# Designing a minibinder for a Novosphingobium PsrA protein

The target is the PsrA tetracyclin repressor-like C-terminal domain-containing protein from Novosphingobium sp.

Target sequence: MLDRADRTVERWIGAMMECCPAFTREDAIWAFSFMIGAIYSWQLIDHRYDRMIGAKSSQTMDRVNADIVEFCCSGIHAMAALRTPRA

Starting binder: MSLEEYLDFVEKMKPKSPEELLKYFVGFGPYFNPPGGNYIAFPFKEKDENGKPKYYFLIFNIFDEDDFYEEEFDDLDDFVEFLEEKGLLKRP

Structure prediction before any mutation:
Amino acid sequence: MLDRADRTVERWIGAMMECCPAFTREDAIWAFSFMIGAIYSWQLIDHRYDRMIGAKSSQTMDRVNADIVEFCCSGIHAMAALRTPRA
Amino acid sequence: MSLEEYLDFVEKMKPKSPEELLKYFVGFGPYFNPPGGNYIAFPFKEKDENGKPKYYFLIFNIFDEDDFYEEEFDDLDDFVEFLEEKGLLKRP
């Protein structure tokens, strides 16, 4: 297997498990994938959002990144809460 | 945050919270998407078997696990110059 790529991906998955001890490894993989998806959708899409808006978006990358962080952190906390039963 | 702070974090990967993890992830984390591509790029650092730092820029395809490329640097100044050429040092 490609050792360097594996090291990087496993480090980020491991970091997710470190800060979310309620997660299984599979949970951490999905959370990581959602983070990538959120960031990547902004960067990958060919400005489809400008067409929907009807003009070029006025959003800056810094503001989009801040919104993505808040969105993902809230989602990660929700995933962790669902996996931390309180009896 | 500085590039060196980021590189030290990703070498250890010990976040205390999802907020800290995401702070580093989006600061210098993975996004480089050339037109028409589905690639993610990560700058990172690790030490070799002699304790000497190595610097990497890993690029991989999110839809094809076997499709990735890597640039390796022994010298931080060369790594910084490479990142400047790619426009990645302007993020913070």
């Amino acid at each position: 297997m490609l050792d360097r790529a594996d090291r990087t991906v496993e480090r980020w998955i491991g970091a997710m498990m470190e800060c979310c001890p309620a997660f299984t490894r599979e949970d951490a993989i999905w959370a990581f994938s959602f983070m990538i998806g959120a960031i990547y959708s902004w960067q990958l899409i060919d400005h489809r959002y400008d067409r929907m808006i009807g003009a070029k978006s006025s959003q800056t990358m810094d503001r989009v990144n801040a919104d993505i962080v808040e969105f993902c952190c809230s989602g990660i906390h929700a995933m962790a809460a669902l996996r931390t039963p309180r009896a | 945050m500085s590039l060196e702070e980021y590189l030290d974090f990703v070498e250890k990967m010990k976040p205390k919270s999802p907020e800290e993890l995401l702070k580093y992830f989006v600061g210098f984390g993975p996004y480089f998407n050339p037109p028409g591509g589905n690639y993610i790029a990560f700058p990172f650092k690790e030490k070799d078997e002699n304790g000497k730092p190595k610097y990497y820029f890993l690029i991989f395809n999110i839809f094809d696990e076997d499709d990735f490329y890597e640039e390796e640097f022994d010298d931080l100044d060369d790594f910084v110059e490479f990142l400047e050429e790619k426009g990645l040092l302007k993020r913070p």

All structures and binding effects here are computed, so however plausible they seem, they remain unmeasured predictions.

## The binder's first helices and nearby loops

Q: Which way does predicted affinity move with the binder substitutions F9->I/M13->Y/P15->A/E19->W?

A: Sharply downward. In the starting design, binder F9, M13 and P15 cover the target's W12, A15 and C19 between them, while E19 hydrogen-bonds to target H77. The candidate cannot be placed reliably on the target, and no single substitution can be blamed.

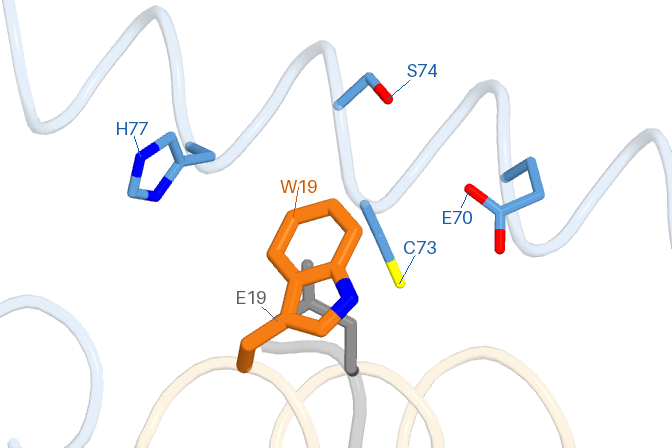
E19->W near target E70, C73 and H77, with the old side chain gray, the new one orange and target residues blue. Throughout, dashed lines are the polar contacts of just the one model drawn; a bond that most other predictions lack is treated as absent in the text.

Q: Does N38->S hurt predicted binding?

A: No, it is essentially unchanged. The loop asparagine only grazes target Y40 and L44, and serine just brushes Y40. One small polar side chain replaces another where little seems to be at stake.

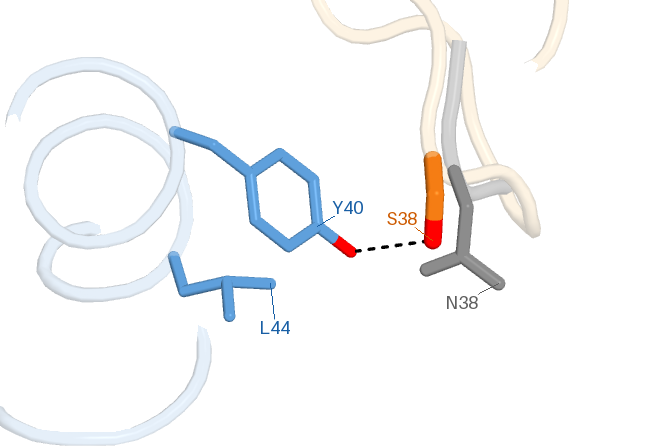
N38->S beside target Y40 and L44.

Q: I only have budget for candidates predicted to improve binding. Does E19->N/F68->Y qualify?

A: It doesn't; predicted binding is flat. Binder N19 keeps touching target C73 but gives up the hydrogen bond to H77. On the third strand, Y68 meets target L2 and A5 just as phenylalanine does. The starting design remains the current lead.

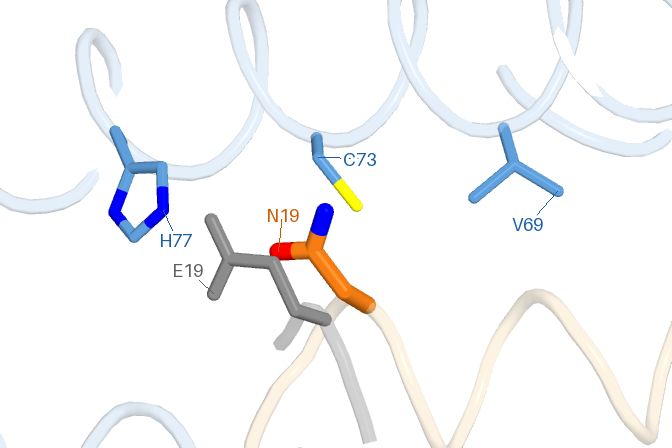
E19->N with target V69, C73 and H77.

Q: Is it fair to say that E19->D/L21->D/F25->N/F42->Y outperforms the current lead in modelled binding?

A: No, it underperforms badly, and no dependable complex emerges. In the lead, binder L21 rests against target W12, A15, M16 and C19, and F25 against W12, F32, M35, I36 and I39. Charged or polar replacements probably suit this oily surface poorly, though the other substitutions may contribute.

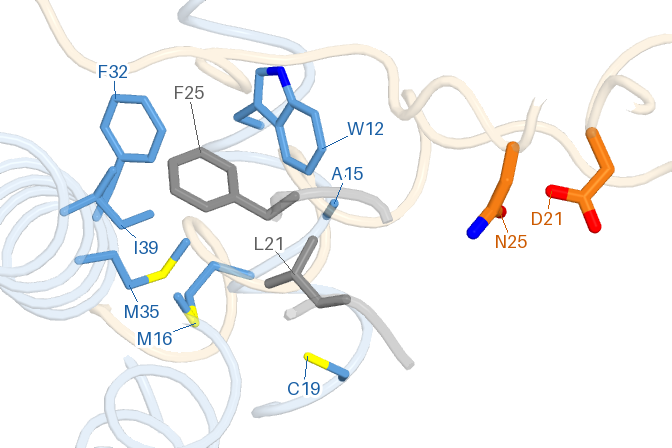
F25->N and L21->D, overlaid on the lead's pose, among target W12, M16, F32, M35 and I39.

Q: True or false: N38->P/F44->I strengthens predicted binding.

A: True, and this candidate becomes the current lead. Binder P38 settles against target Y40, which also gains a hydrogen bond from the backbone of binder I40. On the first strand, I44 contacts target R4, whereas phenylalanine only skims T8 and R11. Proline may steady the loop, but either substitution could supply the gain.

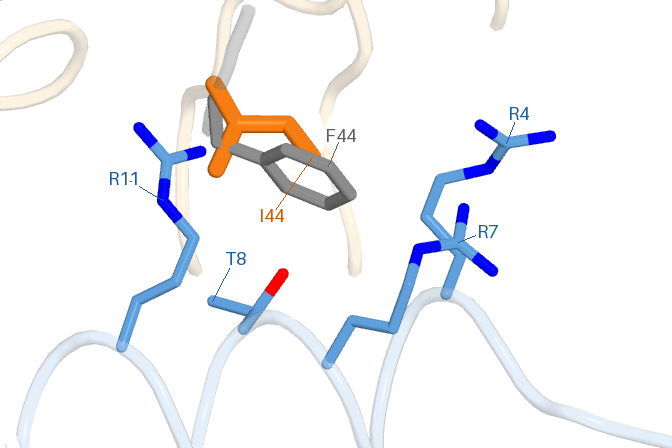
F44->I near target R4, R7, T8 and R11.

Q: Would K12->N/P18->L/G37->P/I62->L be a predicted gain or loss for binding?

A: A gain, and all four are carried forward. At the start of helix 2, binder P18 touches target C19, I76 and H77; the longer leucine adds M16, C20 and C73. Binder P37 newly meets target Y40, L62 keeps its contact there, and position 12 stays out of the interface. Fuller nonpolar contact may explain the improvement, which comes even though binder E19 loses its hydrogen bond to target H77.

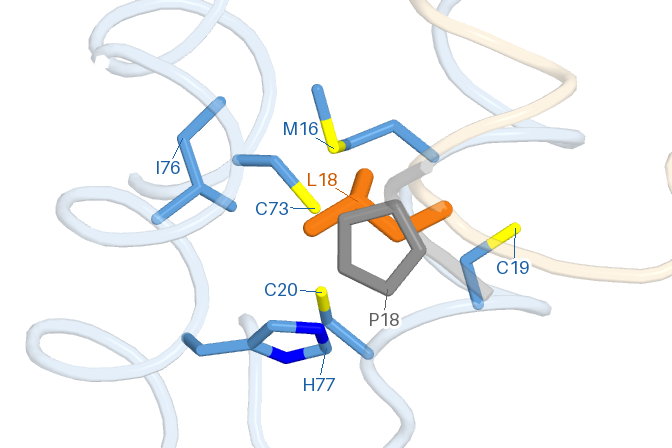
P18->L among target M16, C19, C20, C73, I76 and H77.

Q: Where does predicted affinity go with E19->V/L21->E/L22->V/F25->E?

A: Far down, with no trustworthy binding pose. Glutamates replace the hydrophobic binder residues L21 and F25, and valine shortens L22, which in the lead reaches target M35, C72, C73 and I76. Burying charge while removing nonpolar bulk is a likely cause.

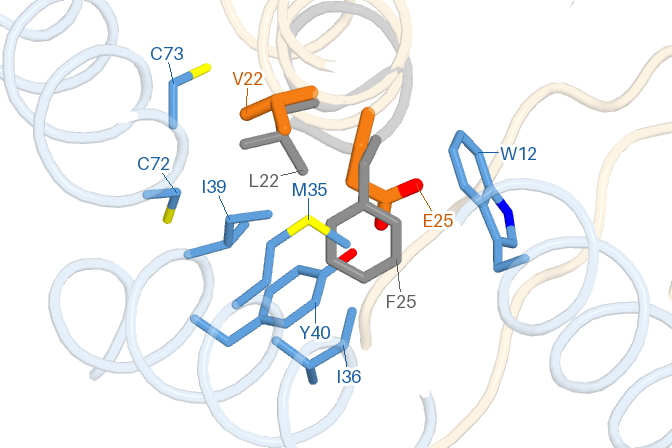
L22->V and F25->E near target W12, M35, I36, I39, C72 and C73.

## The binder's strands and the edge of helix 2

Q: Is P30->G/E46->V predicted to hurt binding?

A: No, it stays about the same. Binder E46 forms salt bridges with target R4, R7 and R11, while valine makes no lasting contact. Binder G30 merely grazes target M61 and N65. The bridges appear dispensable here, perhaps because water competes for exposed charges.

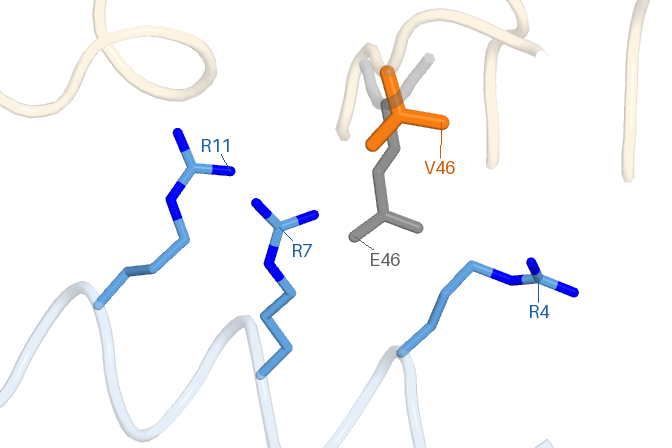
E46->V facing target R4, R7 and R11.

Q: If only predicted improvements earn a place in my budget, does L18->F/N33->Q qualify?

A: It doesn't; predicted binding drops steeply. Binder F18 retains target M16, C19, C20 and I76 but loses C73 and H77, and neighbouring L21 slips off target C19. Position 33 has no steady contact before or after, so a poor fit of the rigid ring is the likelier explanation.

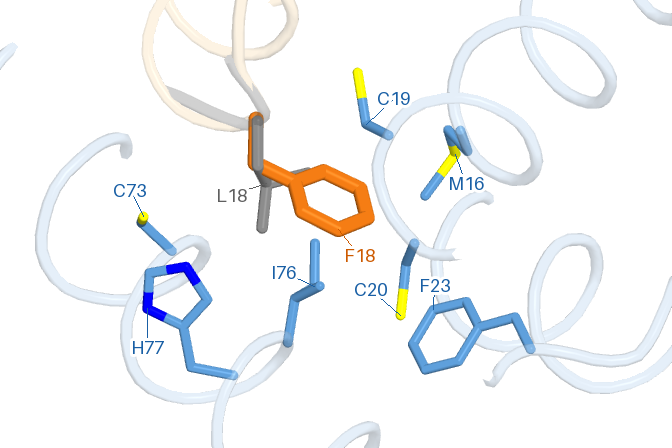
L18->F with target M16, C19, C20, C73, I76 and H77.

Q: Can we say that E19->D/E46->D/Y56->K/L58->D beats the current lead in computed binding?

A: No, it underperforms. The shorter binder D46 bridges only to target R11. K56 loses the tyrosine's hydrogen bond and packing with target R4, and D58 gives up the leucine's hold on R4 and all but leaves T8. Position 19 stays marginal. Since the previous change at 46 is tolerated, suspicion falls on 56 and 58.

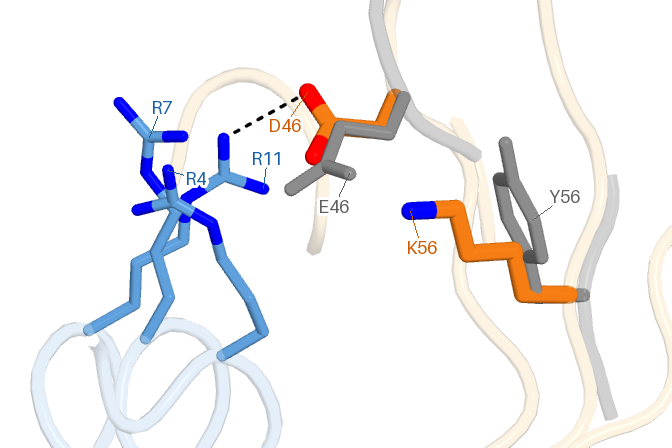
E46->D and Y56->K near target R4, R7 and R11.

Q: True or false: Y6->R/E19->R/F68->L/P92->Y is expected to strengthen binding.

A: False; predicted binding is essentially unchanged. Binder R19 gains a salt bridge to target E70, L68 shifts from target L2 and A5 to M1 and L2, and neither R6 nor Y92 engages the target. Binder L62 also leaves target Y40, so small gains and losses may cancel.

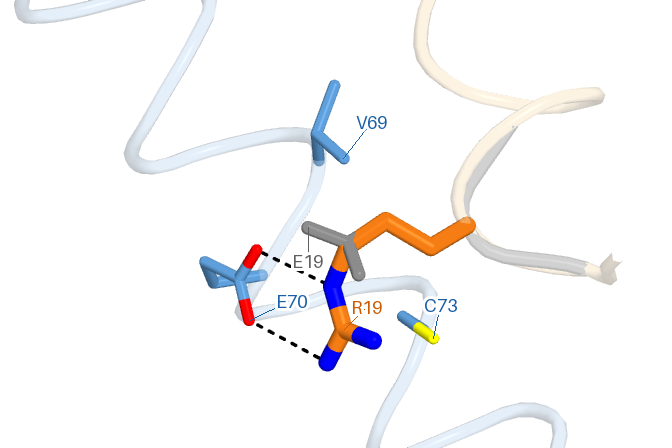
E19->R beside target V69, E70 and C73.

Q: Is F68->Y alone a gain or a loss for predicted binding?

A: A gain, making this the current lead. Tyrosine keeps the ring against target A5 and loses L2, with no new hydrogen bond to the target, so the contacts don't explain the result. The same substitution gives no net benefit alongside E19->N in the starting design, which suggests that context matters.

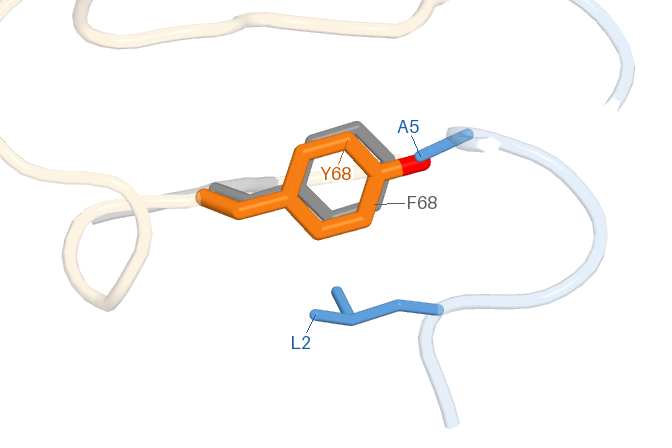
F68->Y near target L2 and A5.

## The face of helix 2 and the adjoining sheet

Q: In which direction does S17->E/L22->Y/N33->S/I40->M move the modelled affinity?

A: Steeply downward. Binder Y22 keeps the leucine's partners, adds target M16, F32 and V69, and hydrogen-bonds to the backbone of target A31. Yet binder L18 loses target C19, and K23 loses V69. M40 still meets target I36, and positions 17 and 33 remain peripheral. A bulky, partly polar ring may fit badly here despite its extra contacts.

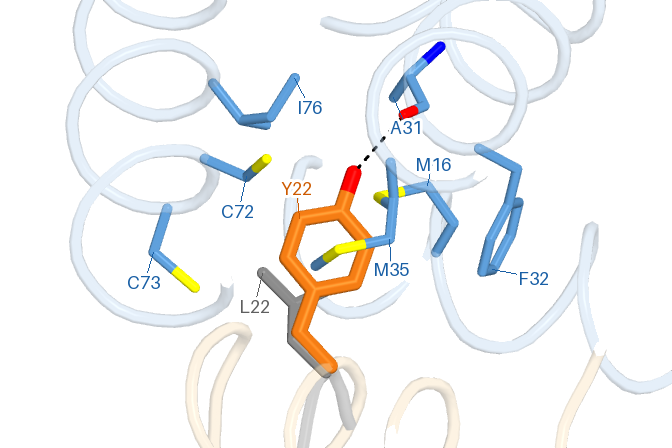
L22->Y among target M16, A31, F32, M35, C72, C73 and I76.

Q: Does L21->K harm the binder's predicted binding?

A: Yes, severely. Lysine forms a salt bridge with target E18 and still touches A15 and C19, but it abandons W12 and M16. Binder P15 and L18 lose contacts too. This lone substitution suggests that a salt bridge cannot make up for lost hydrophobic packing at 21.

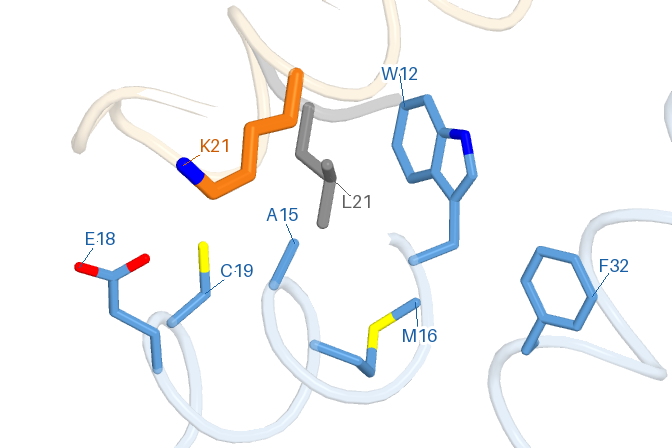
L21->K with target W12, A15, M16, E18 and C19.

Q: My budget covers only predicted gains. Does V26->I/N33->H make the cut?

A: It doesn't; predicted binding is level. Binder I26 keeps the valine's contacts with target I39, N65 and V69 and adds M35 and I68, while H33 makes no steady contact. There seems to be room for a larger branched side chain, but no evident reward.

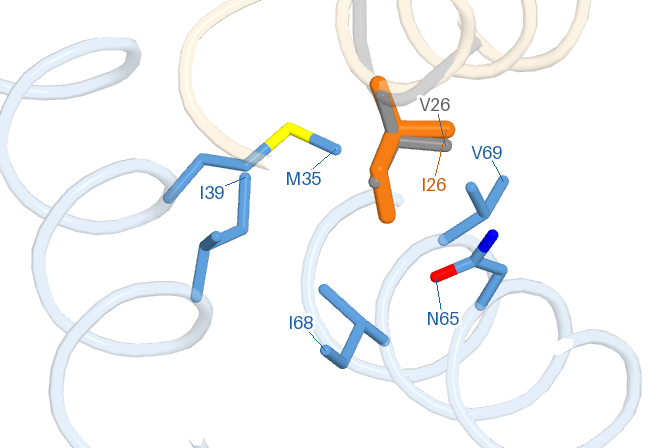
V26->I among target M35, I39, N65, I68 and V69.

Q: Is it accurate to say that L18->P/I44->F outperforms the current lead in predicted binding?

A: No, it falls far short. Both substitutions restore starting residues. Binder P18 loses target M16, C20 and C73, and binder V26 and P37 come away from target I39 and Y40, respectively. F44 still touches target R4, which points toward position 18 without isolating it.

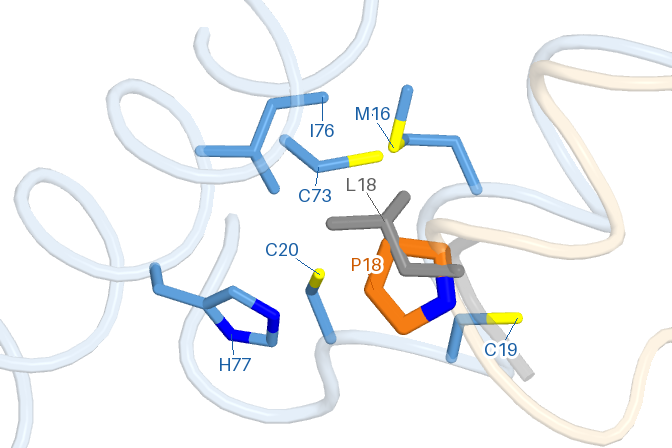
L18->P near target M16, C19, C20, C73, I76 and H77.

Q: True or false: I40->F tightens predicted binding.

A: False; it hardly changes. Binder F40 keeps the contact with target I36 and also reaches target Y40. This strand position apparently accepts either hydrophobic shape.

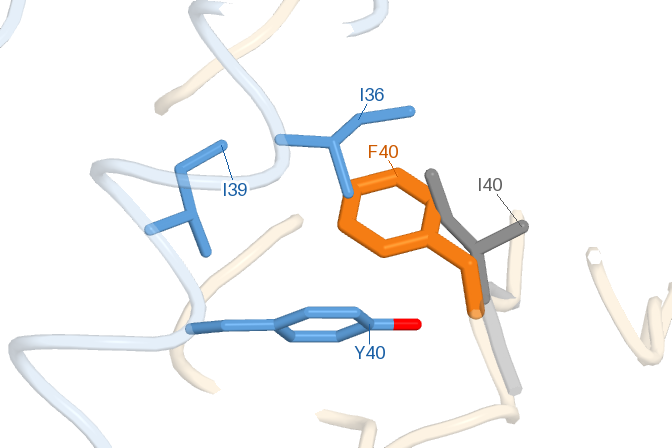
I40->F beside target I36, I39 and Y40.

Q: Would L58->F/L62->F count as a gain or a loss in computed binding?

A: A loss. Binder F58 trades target R4 and T8 for A5, and F62 trades target Y40 for I36. Binder F42 also leaves target W12, and E46 loses its bridges to target R4 and R11. The larger rings may shift how the sheet sits.

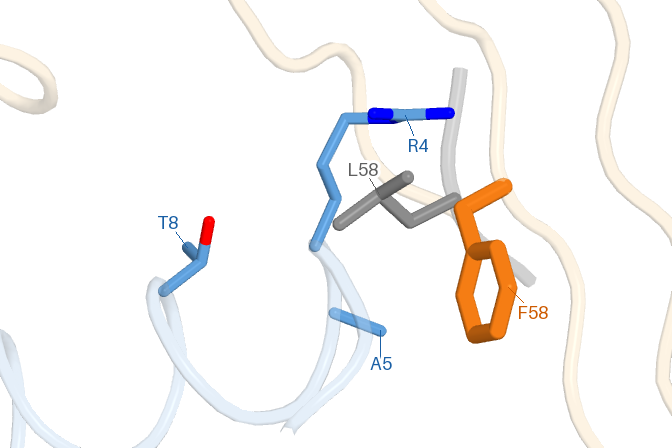
L58->F near target R4, A5 and T8.

## The whole interface

The best design carries K12->N/P18->L/G37->P/N38->P/F44->I/I62->L/F68->Y. It is predicted to bind far better than the starting design, with a confidently modelled interface.

Final binder: MSLEEYLDFVENMKPKSLEELLKYFVGFGPYFNPPGPPYIAFPIKEKDENGKPKYYFLIFNLFDEDDYYEEEFDDLDDFVEFLEEKGLLKRP

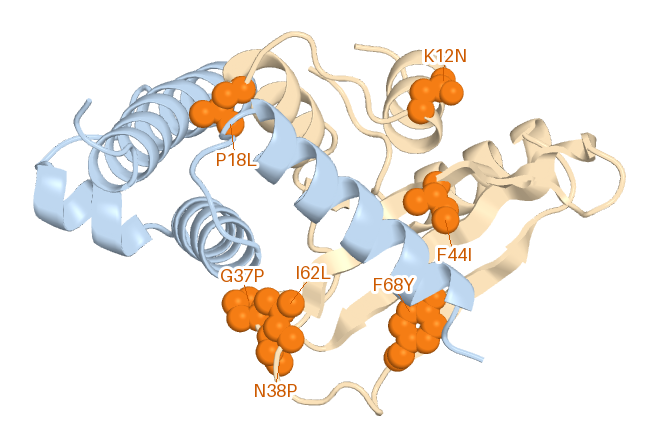
The final complex, with the target pale blue, the binder pale orange and side chains that differ from the start as orange spheres.

The predictions favor a well-fitted hydrophobic face on binder helix 2: leucine at 18 against target M16, C19, C20, C73, I76 and H77, leucine at 21 over W12 and M16, and leucine at 22 beside M35 and C72. Binder F25 spans target W12, F32, M35, I36 and I39, with valine or isoleucine next to it at 26. The evidence is cleanest for 21, since the others change only in combinations.

Around that core, the predictions favor binder prolines at 37 and 38 and leucine at 62, near target Y40. Binder I44, Y56 and L58 surround target R4, and tyrosine is preferred at 68, by target A5.

The predictions argue against charge at 21 and, less directly, against polar side chains at 25, proline at 18, aromatic rings at 18 or 22, enlarging 58 and 62 together, and charging 56 and 58 together. Salt bridges from binder positions 19 and 46 seem to add little, and extra contacts alone are no assurance of better predicted binding.